Designing a minibinder against a DUF1460 domain-containing protein

The chemical problem at this site was to satisfy two kinds of surface with one small chain. The target, a DUF1460 domain-containing protein from Bacteroidota, presented a helical stretch rich in phenylalanine and leucine, along with loops and strands that mixed aromatic, polar and charged groups. Burying nonpolar surface releases ordered water, whereas burying a polar group is costly unless it finds a partner.

Target sequence: MKSTGINTFRRFKLYGLSLFFFTFSLSFKAVSQENDKQIFDKVMKTSLPAGKAQRILKIAEYFQESPYVANTLDINPKEELVVNLRDFDCATFVESCIALGLTTDQSFETFQKNLQKLRYRGGKIEHYGSRLHYFNDWLSENERKGIIKNVSRECGGKPFVKVVDFMTAHVGKYPQLENYRALEAVRMAEVNLDKQKLFFIPKTLVSKIENYISDGDIIAITTSLKGLDVSHEGFAIRQNGRIHLLHASLDLKKVVITNEPLAEYLAKHPAQTGIMVARIAGN

Starting binder, 91 residues: DDAVIAAMKREIKQMKQAAKILLKFLKIFLKFLADPDLDDEDREIVLKMMRMAIKMFEQELKKFVRRMKRLLSNSSGSSDDEDFSRSASPD

Computed backbone of the complex, before any changes:
């Protein structure tokens, strides 16, 4: 029937091939992550300040000129952590810089864990609805985690009164909400937002309260769009005594510091109504 | 614009490297499949590994195509990106 030596030799060859395929999988994963890993390593090699806010801001400045690319989190059919340090939208720019600044052990894995913690409710990925889609839900969740603080009221903010239901009012724009669990999670996030007492600084008052804003503060821009709390975000950076916005700019298609102070930037955008301010906890 | 072109070049370089790795491993799988002494059970194992490697590359290629489409859309200056904030773009 069979030669035991021949069968053993063939099984040894296939065992070796299985090990070789495992090596392929590791090599292929490494190549798939190579650009982001290289960027991560370069950022960690820069001389970074010890203070969290200062470290985050210097990382954000490092990314100037990076391209603006929207909707990069929506590339997978099943929700999973997307790591992208090659290009940004306004939200992924802020999240990535914070996650990098929280990473003090130069570990790419630690960075990925920090990013997941920031982006998802409870740091857990269950479905599209686990992602923190609204800025104020993101802020509230990460305040509870001890990562950031809402400081809009302390900066002289006025009550922000607005029904936030943009995603459930526009379900057709979000194919991922065809999943009922995701839709229910977003609906619950909207209900919980209605319970929050929120504050914002109207754009005509921003120039008067710049002394309450610190370098590296997260600036969220409120909008007149019905059902939406925040339409844009970035970091505060003081230049020549004035607060400027460091952000991934759709208008300029890249990460920039605004040439004009934040107050003047806001005045140029009719749909922008004011700001909210968040601050990295623990300085 | 130059920043968009640079991003496209980086994506192309990454795909070229992934393609090189896939081709190297496919060459080895094909060598095993060409063995006339390979029985049906062992042949199916090799084919399964080959299909898994191709599927991994296909997934990366789909992600590449989506990113290239979005880079081209951003260069057109479209306002279609005025939607939800955390993933929404400014106007």
């Amino acid at each position: 029937m069979k030669s035991t030596g021949i069968n053993t030799f063939r099984r040894f060859k296939l065992y070796g091939l299985s090990l070789f395929f495992f090596t392929f999988s590791l090599s292929f994963k490494a190549v798939s992550q190579e650009n982001d890993k290289q960027i991560f390593d370069k950022v960690m090699k820069t001389s970074l300040p010890a203070g969290k806010a200062q470290r985050i801001l210097k990382i954000a400045e490092y990314f100037q000129e990076s391209p603006y690319v929207a909707n990069t989190l929506d590339i997978n059919p099943k929700e999973e952590l997307v790591v992208n340090l090659r290009d940004f939208d306004c939200a992924t720019f802020v999240e990535s810089c914070i996650a990098l600044g929280l990473t003090t052990d130069q570990s790419f894995e630690t960075f990925q864990k920090n990013l997941q913690k920031l982006r998802y409710r409870g740091g857990k990925i269950e479905h599209y609805g686990s992602r923190l889609h609204y800025f104020n839900d993101w802020l509230s969740e990460n305040e509870r985690k001890g990562i950031i603080k809402n400081v809009s009221r302390e900066c002289g903010g006025k009550p922000f009164v607005k029904v936030v239901d943009f995603m459930t009012a526009h379900v057709g724009k979000y194919p991922q909400l065809e999943n009922y669990r995701a839709l229910e999670a977003v609906r619950m996030a909207e209900v919980n937002l209605d319970k929050q007492k929120l504050f914002f600084i109207p754009k005509t008052l921003v120039s008067k309260i710049e002394n309450y804003i610190s370098d590296g503060d997260i600036i969220a821009i409120t909008t007149s769009l019905k059902g939406l709390d925040v339409s844009h975000e970035g970091f505060a950076i003081r230049q020549n005594g004035r607060i400027h916005l460091l952000h991934a700019s759709l208008d300029l298609k890249k990460v920039v510091i605004t040439n004009e102070p934040l107050a003047e930037y806001l005045a140029k955008h009719p749909a922008q109504t004011g700001i909210m301010v968040a601050r990295i906890a623990g300085n | 614009d130059d920043a968009v072109i640079a991003a496209m070049k980086r994506e192309i370089k990454q795909m070229k490297q992934a393609a090189k790795i896939l081709l190297k491993f496919l060459k080895i799988f094909l060598k095993f499949l060409a063995d006339p002494d390979l029985d049906d059970e062992d042949r199916e194992i090799v084919l399964k590994m080959m299909r898994m490697a191709i599927k991994m590359f296909e997934q990366e290629l789909k992600k590449f195509v989506r990113r290239m489409k979005r880079l081209l859309s951003n260069s057109s200056g479209s306002s279609d990106d005025e939607d939800f904030s955390r993933s929404a773009s400014p106007d």

All structures and changes in binding described here were predicted, not measured. Each variant was made from the incumbent, the best design up to that point, and compared with it.

1. Ser85 to Pro fell in the binder's C-terminal loop. The starting design had no reliable placement on the target, so the serine had no assignable contacts. The variant was judged likely to bind about as well as the incumbent and was not kept. Proline restricts the backbone, but the binder's position remained uncertain.

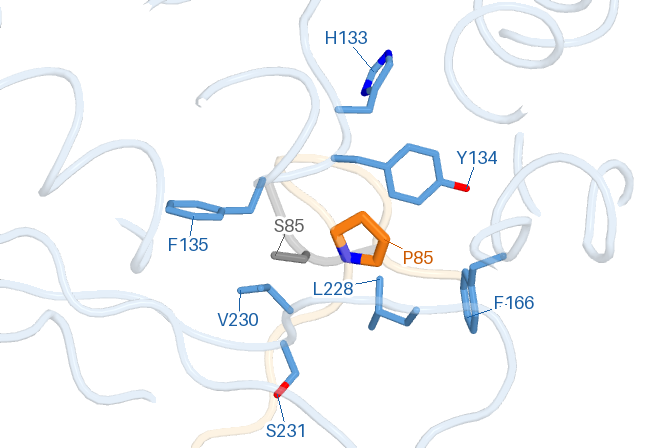
Ser85 to Pro near target His133, Tyr134 and Ser231, with the old side chain gray, the new one orange and target residues blue. Only one of the repeated predictions is pictured each time, with dashes for its possible hydrogen bonds; the description keeps to bonds found in a majority of the models.

2. Arg86 to Leu removed a charge from the same loop, again with no trustworthy contacts to start from. The prediction classed it as affinity-neutral, and arginine stayed. The model still could not place the binder with confidence, so it offered no structural explanation.

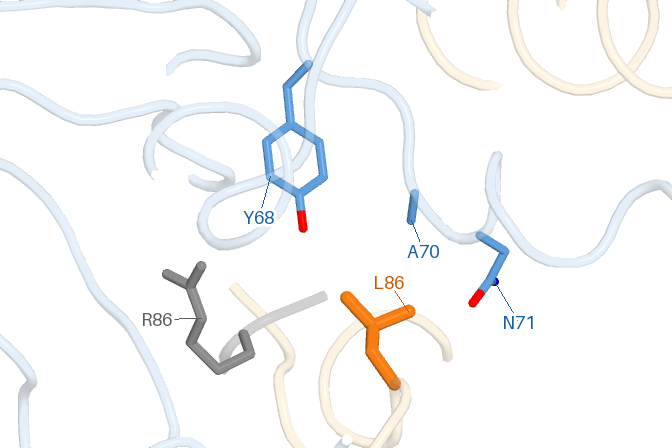
Arg86 to Leu near target Tyr68, Ala70 and Asn71, with the old binder overlaid on the new pose.

3. Ala18 to Leu, in the first helix, came with Asp80 to Gly and Phe84 to Asn in the C-terminal loop. None of the old residues had defined partners. Together the substitutions were predicted to help binding, and all were carried forward. A defined interface emerged, with Leu18 against target Phe28, Val31 and Ser32, and the Gly80 backbone hydrogen-bonded to target Asp251. Binder Asn84 packed against and hydrogen-bonded to target Tyr68, and paired its backbone with target Ser231. Leucine plausibly supplied a nonpolar anchor, though the credit could not be divided.

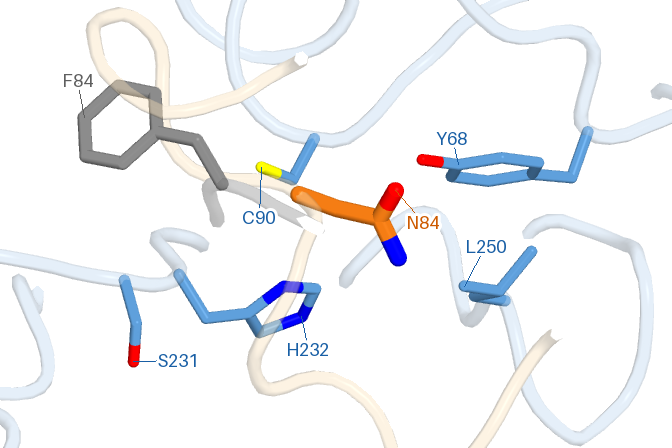
Phe84 to Asn near target Tyr68, Ser231 and His232, with the old binder overlaid on the new pose.

4. Met49 to Gln was paired with Ser78 to Leu. The methionine, in the second helix, had rested on target Leu17, Ser18 and Phe21, and the loop serine on target Leu250. The pair appeared inconsequential for predicted binding and was dropped. Gln49 retained only Phe21, while Leu78 stayed on Leu250. Either these positions were tolerant or small effects cancelled.

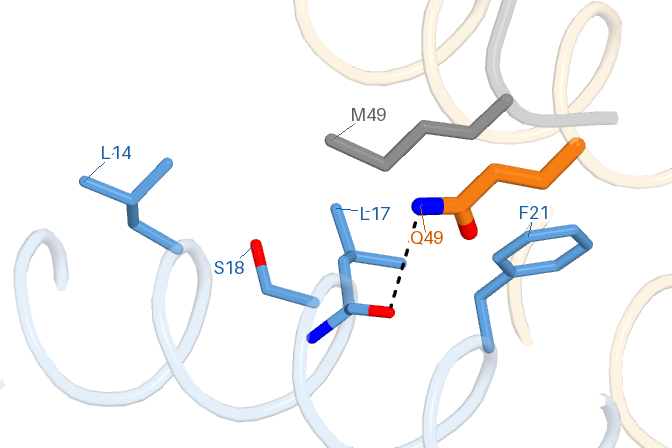
Met49 to Gln beside target Leu17, Ser18 and Phe21.

5. Ala3 to Leu and Asp42 to Glu altered the start of each helix. The alanine had no persistent partner, and the aspartate lay against target Leu14. The substitutions left the design a stronger predicted binder, and it became the incumbent. Leu3 reached target Pro67 and Lys254, while Glu42 kept Leu14 and added packing and a salt bridge with target Arg10. Longer side chains may have closed gaps at both places, but neither was tested alone.

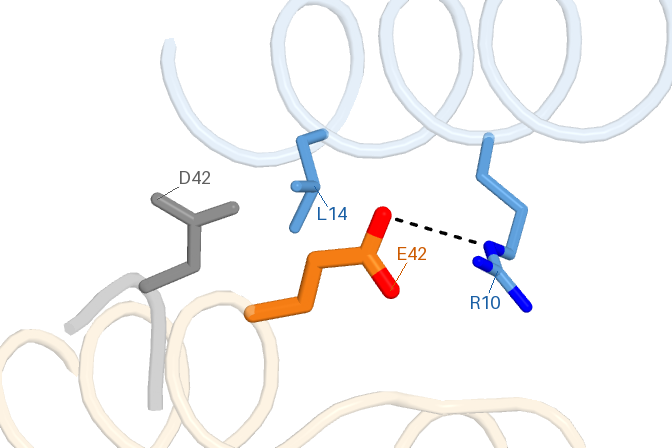
Asp42 to Glu beside target Arg10 and Leu14.

6. Leu18 to Gly accompanied Met52 to Leu in the second helix. Leu18 had covered target Phe28, Val31 and Ser32, and Met52 had met target Phe21. The modelled interface bound worse, so the incumbent stood. Gly18 only grazed Phe28 and Val31, whereas Leu52 preserved the Phe21 contact. Glycine was the likelier culprit, since it removes nonpolar surface and destabilizes helices, although contacts with target Arg10 and Asp251 also disappeared elsewhere.

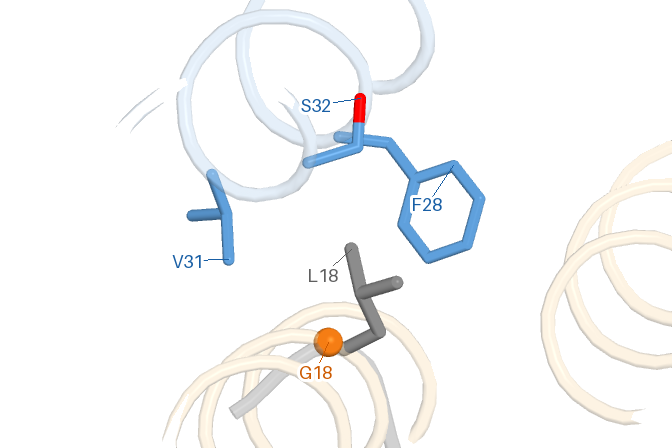
Leu18 to Gly opposite target Phe28, Val31 and Ser32.

7. Asp35 to Glu, between the helices, was combined with binder Asn84 to Trp. The aspartate had formed a salt bridge with target Lys13; the asparagine by then touched target Leu228 and paired with the Ser231 backbone. The variant was expected to bind about as well as the incumbent and was set aside. Glu35 kept the bridge, suggesting that either acid served. Trp84 found no lasting partner and nearby loop contacts vanished, hinting that these contributed little.

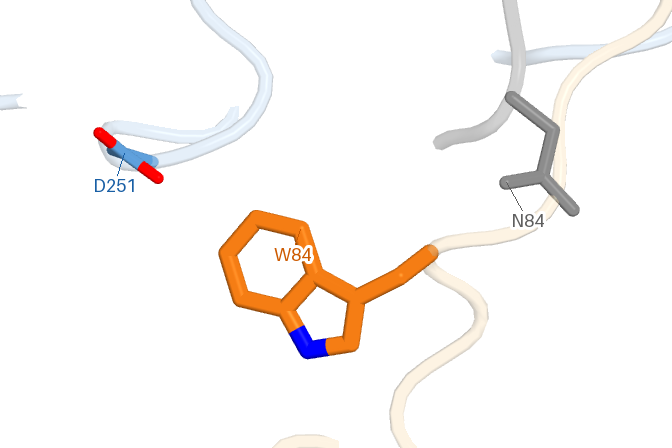
Asn84 to Trp near target Asp251, with the old binder overlaid on the new pose.

8. Arg70 to Ile changed the far end of the second helix, where arginine had leaned on target Asn71 and hydrogen-bonded to its backbone. This lone substitution was classed as affinity-enhancing in the prediction and was retained. Ile70 settled against target Thr72. A compact nonpolar group probably suited this spot better than a flexible charged one, which is costly to order and desolvate. The gain came despite loss of the bridge between binder Asp35 and target Lys13.

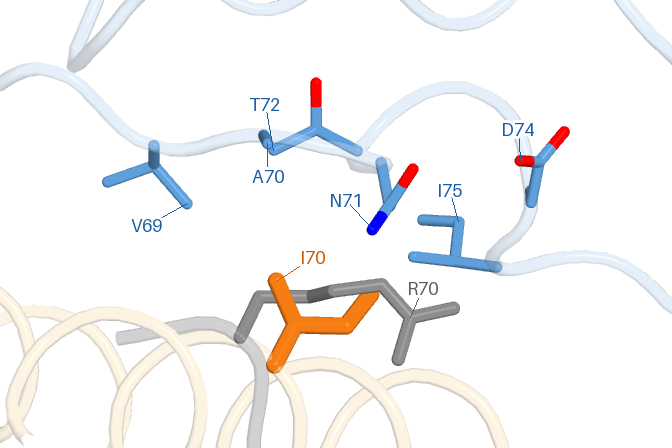
Arg70 to Ile beside target Val69, Asn71 and Thr72.

9. Ile70 to Val shortened the residue resting on target Thr72, while Ala88 to Ile enlarged a loop residue with no regular partner. The change was computed to hurt binding, and neither substitution was kept. Val70 made only glancing contact with target Val69, Ala70 and Thr72, although Ile88 gained target Phe166 and Leu228. Valine may have been too short, consistent with a need for close nonpolar packing here. However, Ile88 and a lost bridge between binder Asp39 and target Arg10 could also have contributed.

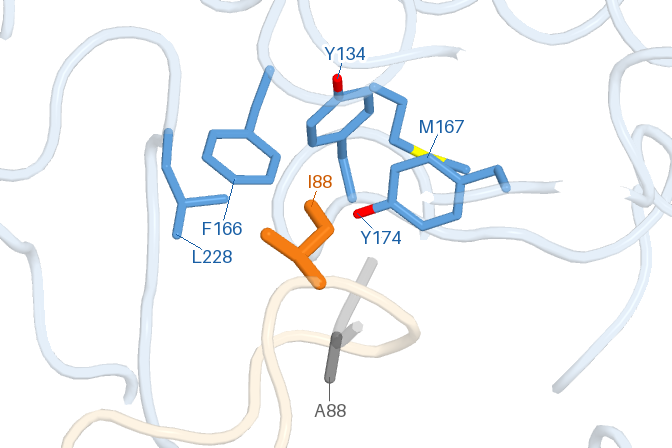
Ala88 to Ile near target Phe166 and Leu228.

10. Asp81 to Ser and Glu82 to Ser removed neighbouring charges from the C-terminal loop, neither with a consistent target partner. In the calculation they appeared to make little difference to binding, and the acids stayed. Both serines merely brushed target Leu250, while binder Ser85 picked up target Val230 and Ser231. The loop seemed able to rearrange at little cost or benefit.

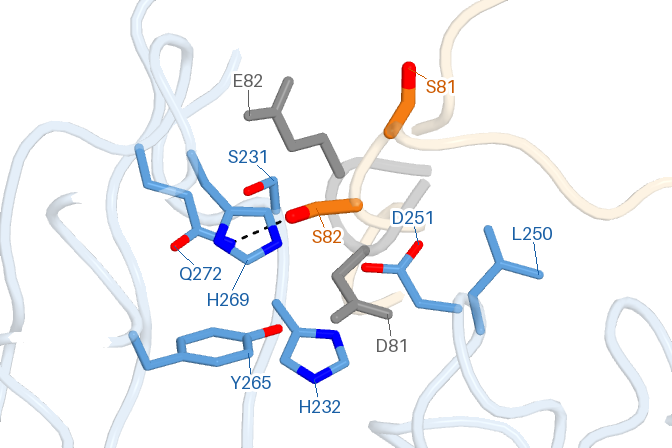
Asp81 to Ser and Glu82 to Ser near target Ser231, Leu250 and Asp251.

11. Ser79 to Phe and binder Arg86 to Met made that loop more hydrophobic. The serine had been unengaged, and the arginine had lain against target His133. The result was an equally good predicted binder, which did not displace the incumbent. Phe79 remained unengaged, but the binder shifted and Met86 nestled among target Cys90, Ala91, Phe135, Ser231, His232 and Glu233. The contacts did not explain why such extensive packing brought no gain.

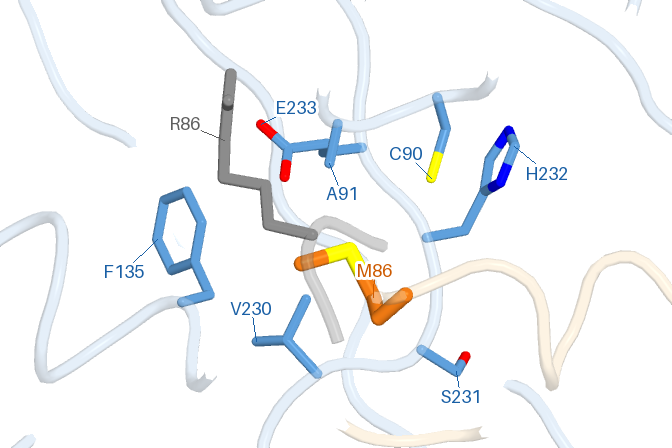
Arg86 to Met among target Cys90, Phe135 and His232, with the old binder overlaid on the new pose.

12. Ala7 to Val enlarged a first-helix residue that had made no sustained contact. The interface was predicted to bind better, and valine was carried forward. Val7 only skimmed target Pro67, Arg86 and Asp87, but binder Leu3 gained packing against target Lys254, and binder Glu11 against target Arg86. Valine may have seated this end of the helix more snugly, even though Glu11 also approached the like charge of target Asp87.

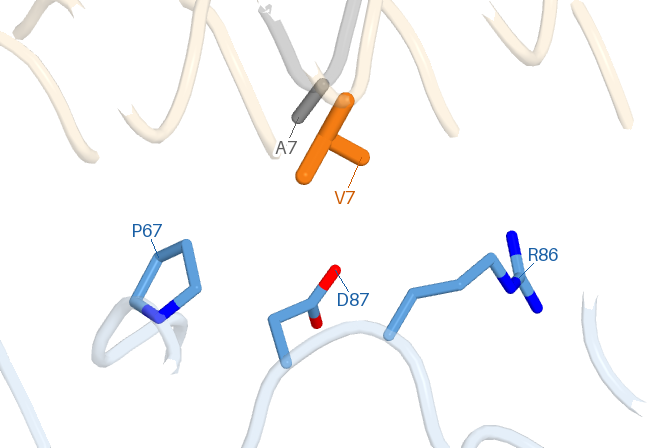
Ala7 to Val near target Pro67, Arg86 and Asp87.

13. Met49 to Leu was tried with Asp83 to His. The methionine had touched target Ser18 and Phe21; the loop aspartate had hydrogen-bonded to target Tyr68 and His232 and packed against Tyr68 and Cys90. The variant was likely, by the model, to bind about as well as the incumbent, which remained. Leu49 lay on target Leu17 and Phe21, while His83 hardly reached target Ser231 and Leu250. Like glutamine earlier, leucine preserved the Phe21 contact, suggesting some latitude at position 49.

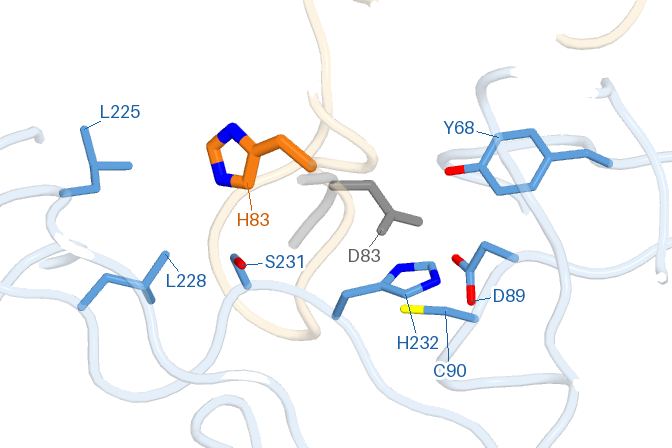
Asp83 to His near target Tyr68, Cys90 and His232.

14. Phe25 to Tyr, in the first helix, came with Glu60 to Phe in the second. Phe25 had sat among target Phe20, Phe21 and Phe24, and Glu60 against target Phe28. The pair was classed as enhancing predicted affinity and was adopted. Tyr25 kept Phe20 and Phe24 and added packing and a hydrogen bond with target Thr23, while Phe60 covered target Phe28 and Ser32. Giving a hydroxyl a partner and replacing a carboxylate beside an aromatic ring were both plausible gains, but they could not be separated.

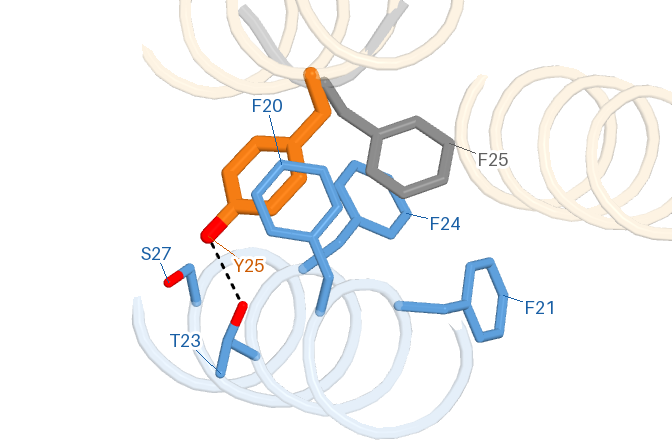
Phe25 to Tyr among target Phe20, Thr23 and Phe24.

15. Asp83 to Leu and Pro90 to Glu both fell in the C-terminal loop. The aspartate now only grazed a patch including target Phe166, Tyr174 and Leu228, and the proline had faint contact with target Asn71 and Lys173. The change was neutral for predicted binding and was not kept. Leu83 stayed marginal, near target Asn71 and Tyr174, while the Glu90 backbone hydrogen-bonded to target Ser231 and His232. Other loop contacts were lost, so the segment seemed to have exchanged one arrangement for another.

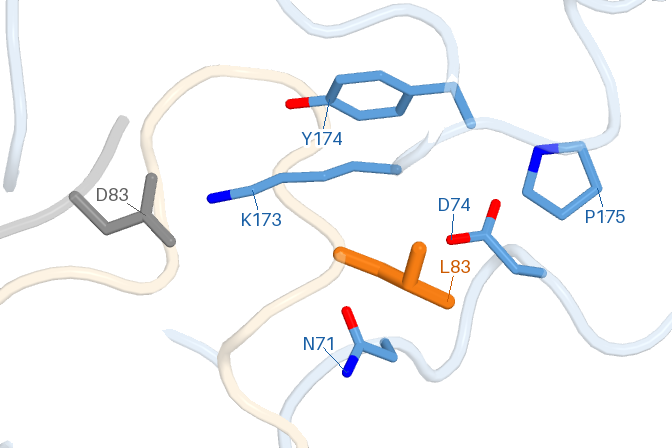
Asp83 to Leu near target Asn71 and Tyr174, with the old binder overlaid on the new pose.

The best design was variant 14, predicted to bind far better than the start and with a confidently modelled interface. It carried Leu3, Val7, Leu18, Tyr25, Glu42, Phe60, Ile70, Gly80 and Asn84.

Final sequence: DDLVIAVMKREIKQMKQLAKILLKYLKIFLKFLADPDLDDEEREIVLKMMRMAIKMFEQFLKKFVRRMKILLSNSSGSSGDEDNSRSASPD

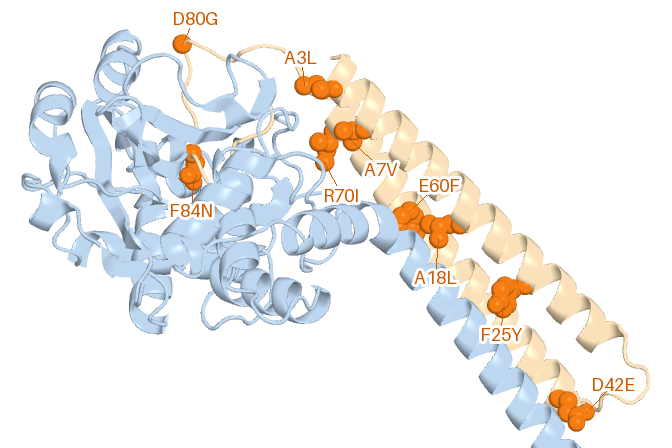
The final complex, with the target pale blue, the binder pale orange and side chains differing from the start as orange spheres.

The predictions favored, above all, a continuous nonpolar face against the target helix running from Leu17 to Val31. On the binder, that meant leucine at 18 and phenylalanine at 60 around target Phe28, and tyrosine at 25 between target Phe20 and Phe24, within hydrogen-bonding reach of Thr23. Binder Ile21, Phe29, Met49, Met52 and Met56 filled out the face. Nonpolar residues were also favored against the target's Pro67 to Thr72 loop, with leucine at binder position 3, valine at 7 and isoleucine at 70, the last two supported by single substitutions.

At the rim, binder acids at 35, 39 and 41 complemented target Lys13 and Arg10, though such bridges came and went. The predictions argued against arginine at 70 and, less cleanly, against shrinking the side chains at 18 or 70. They gave little reason to add bulk to the binder's C-terminal loop, whose contacts kept changing and where no variant confined to that segment improved predicted binding.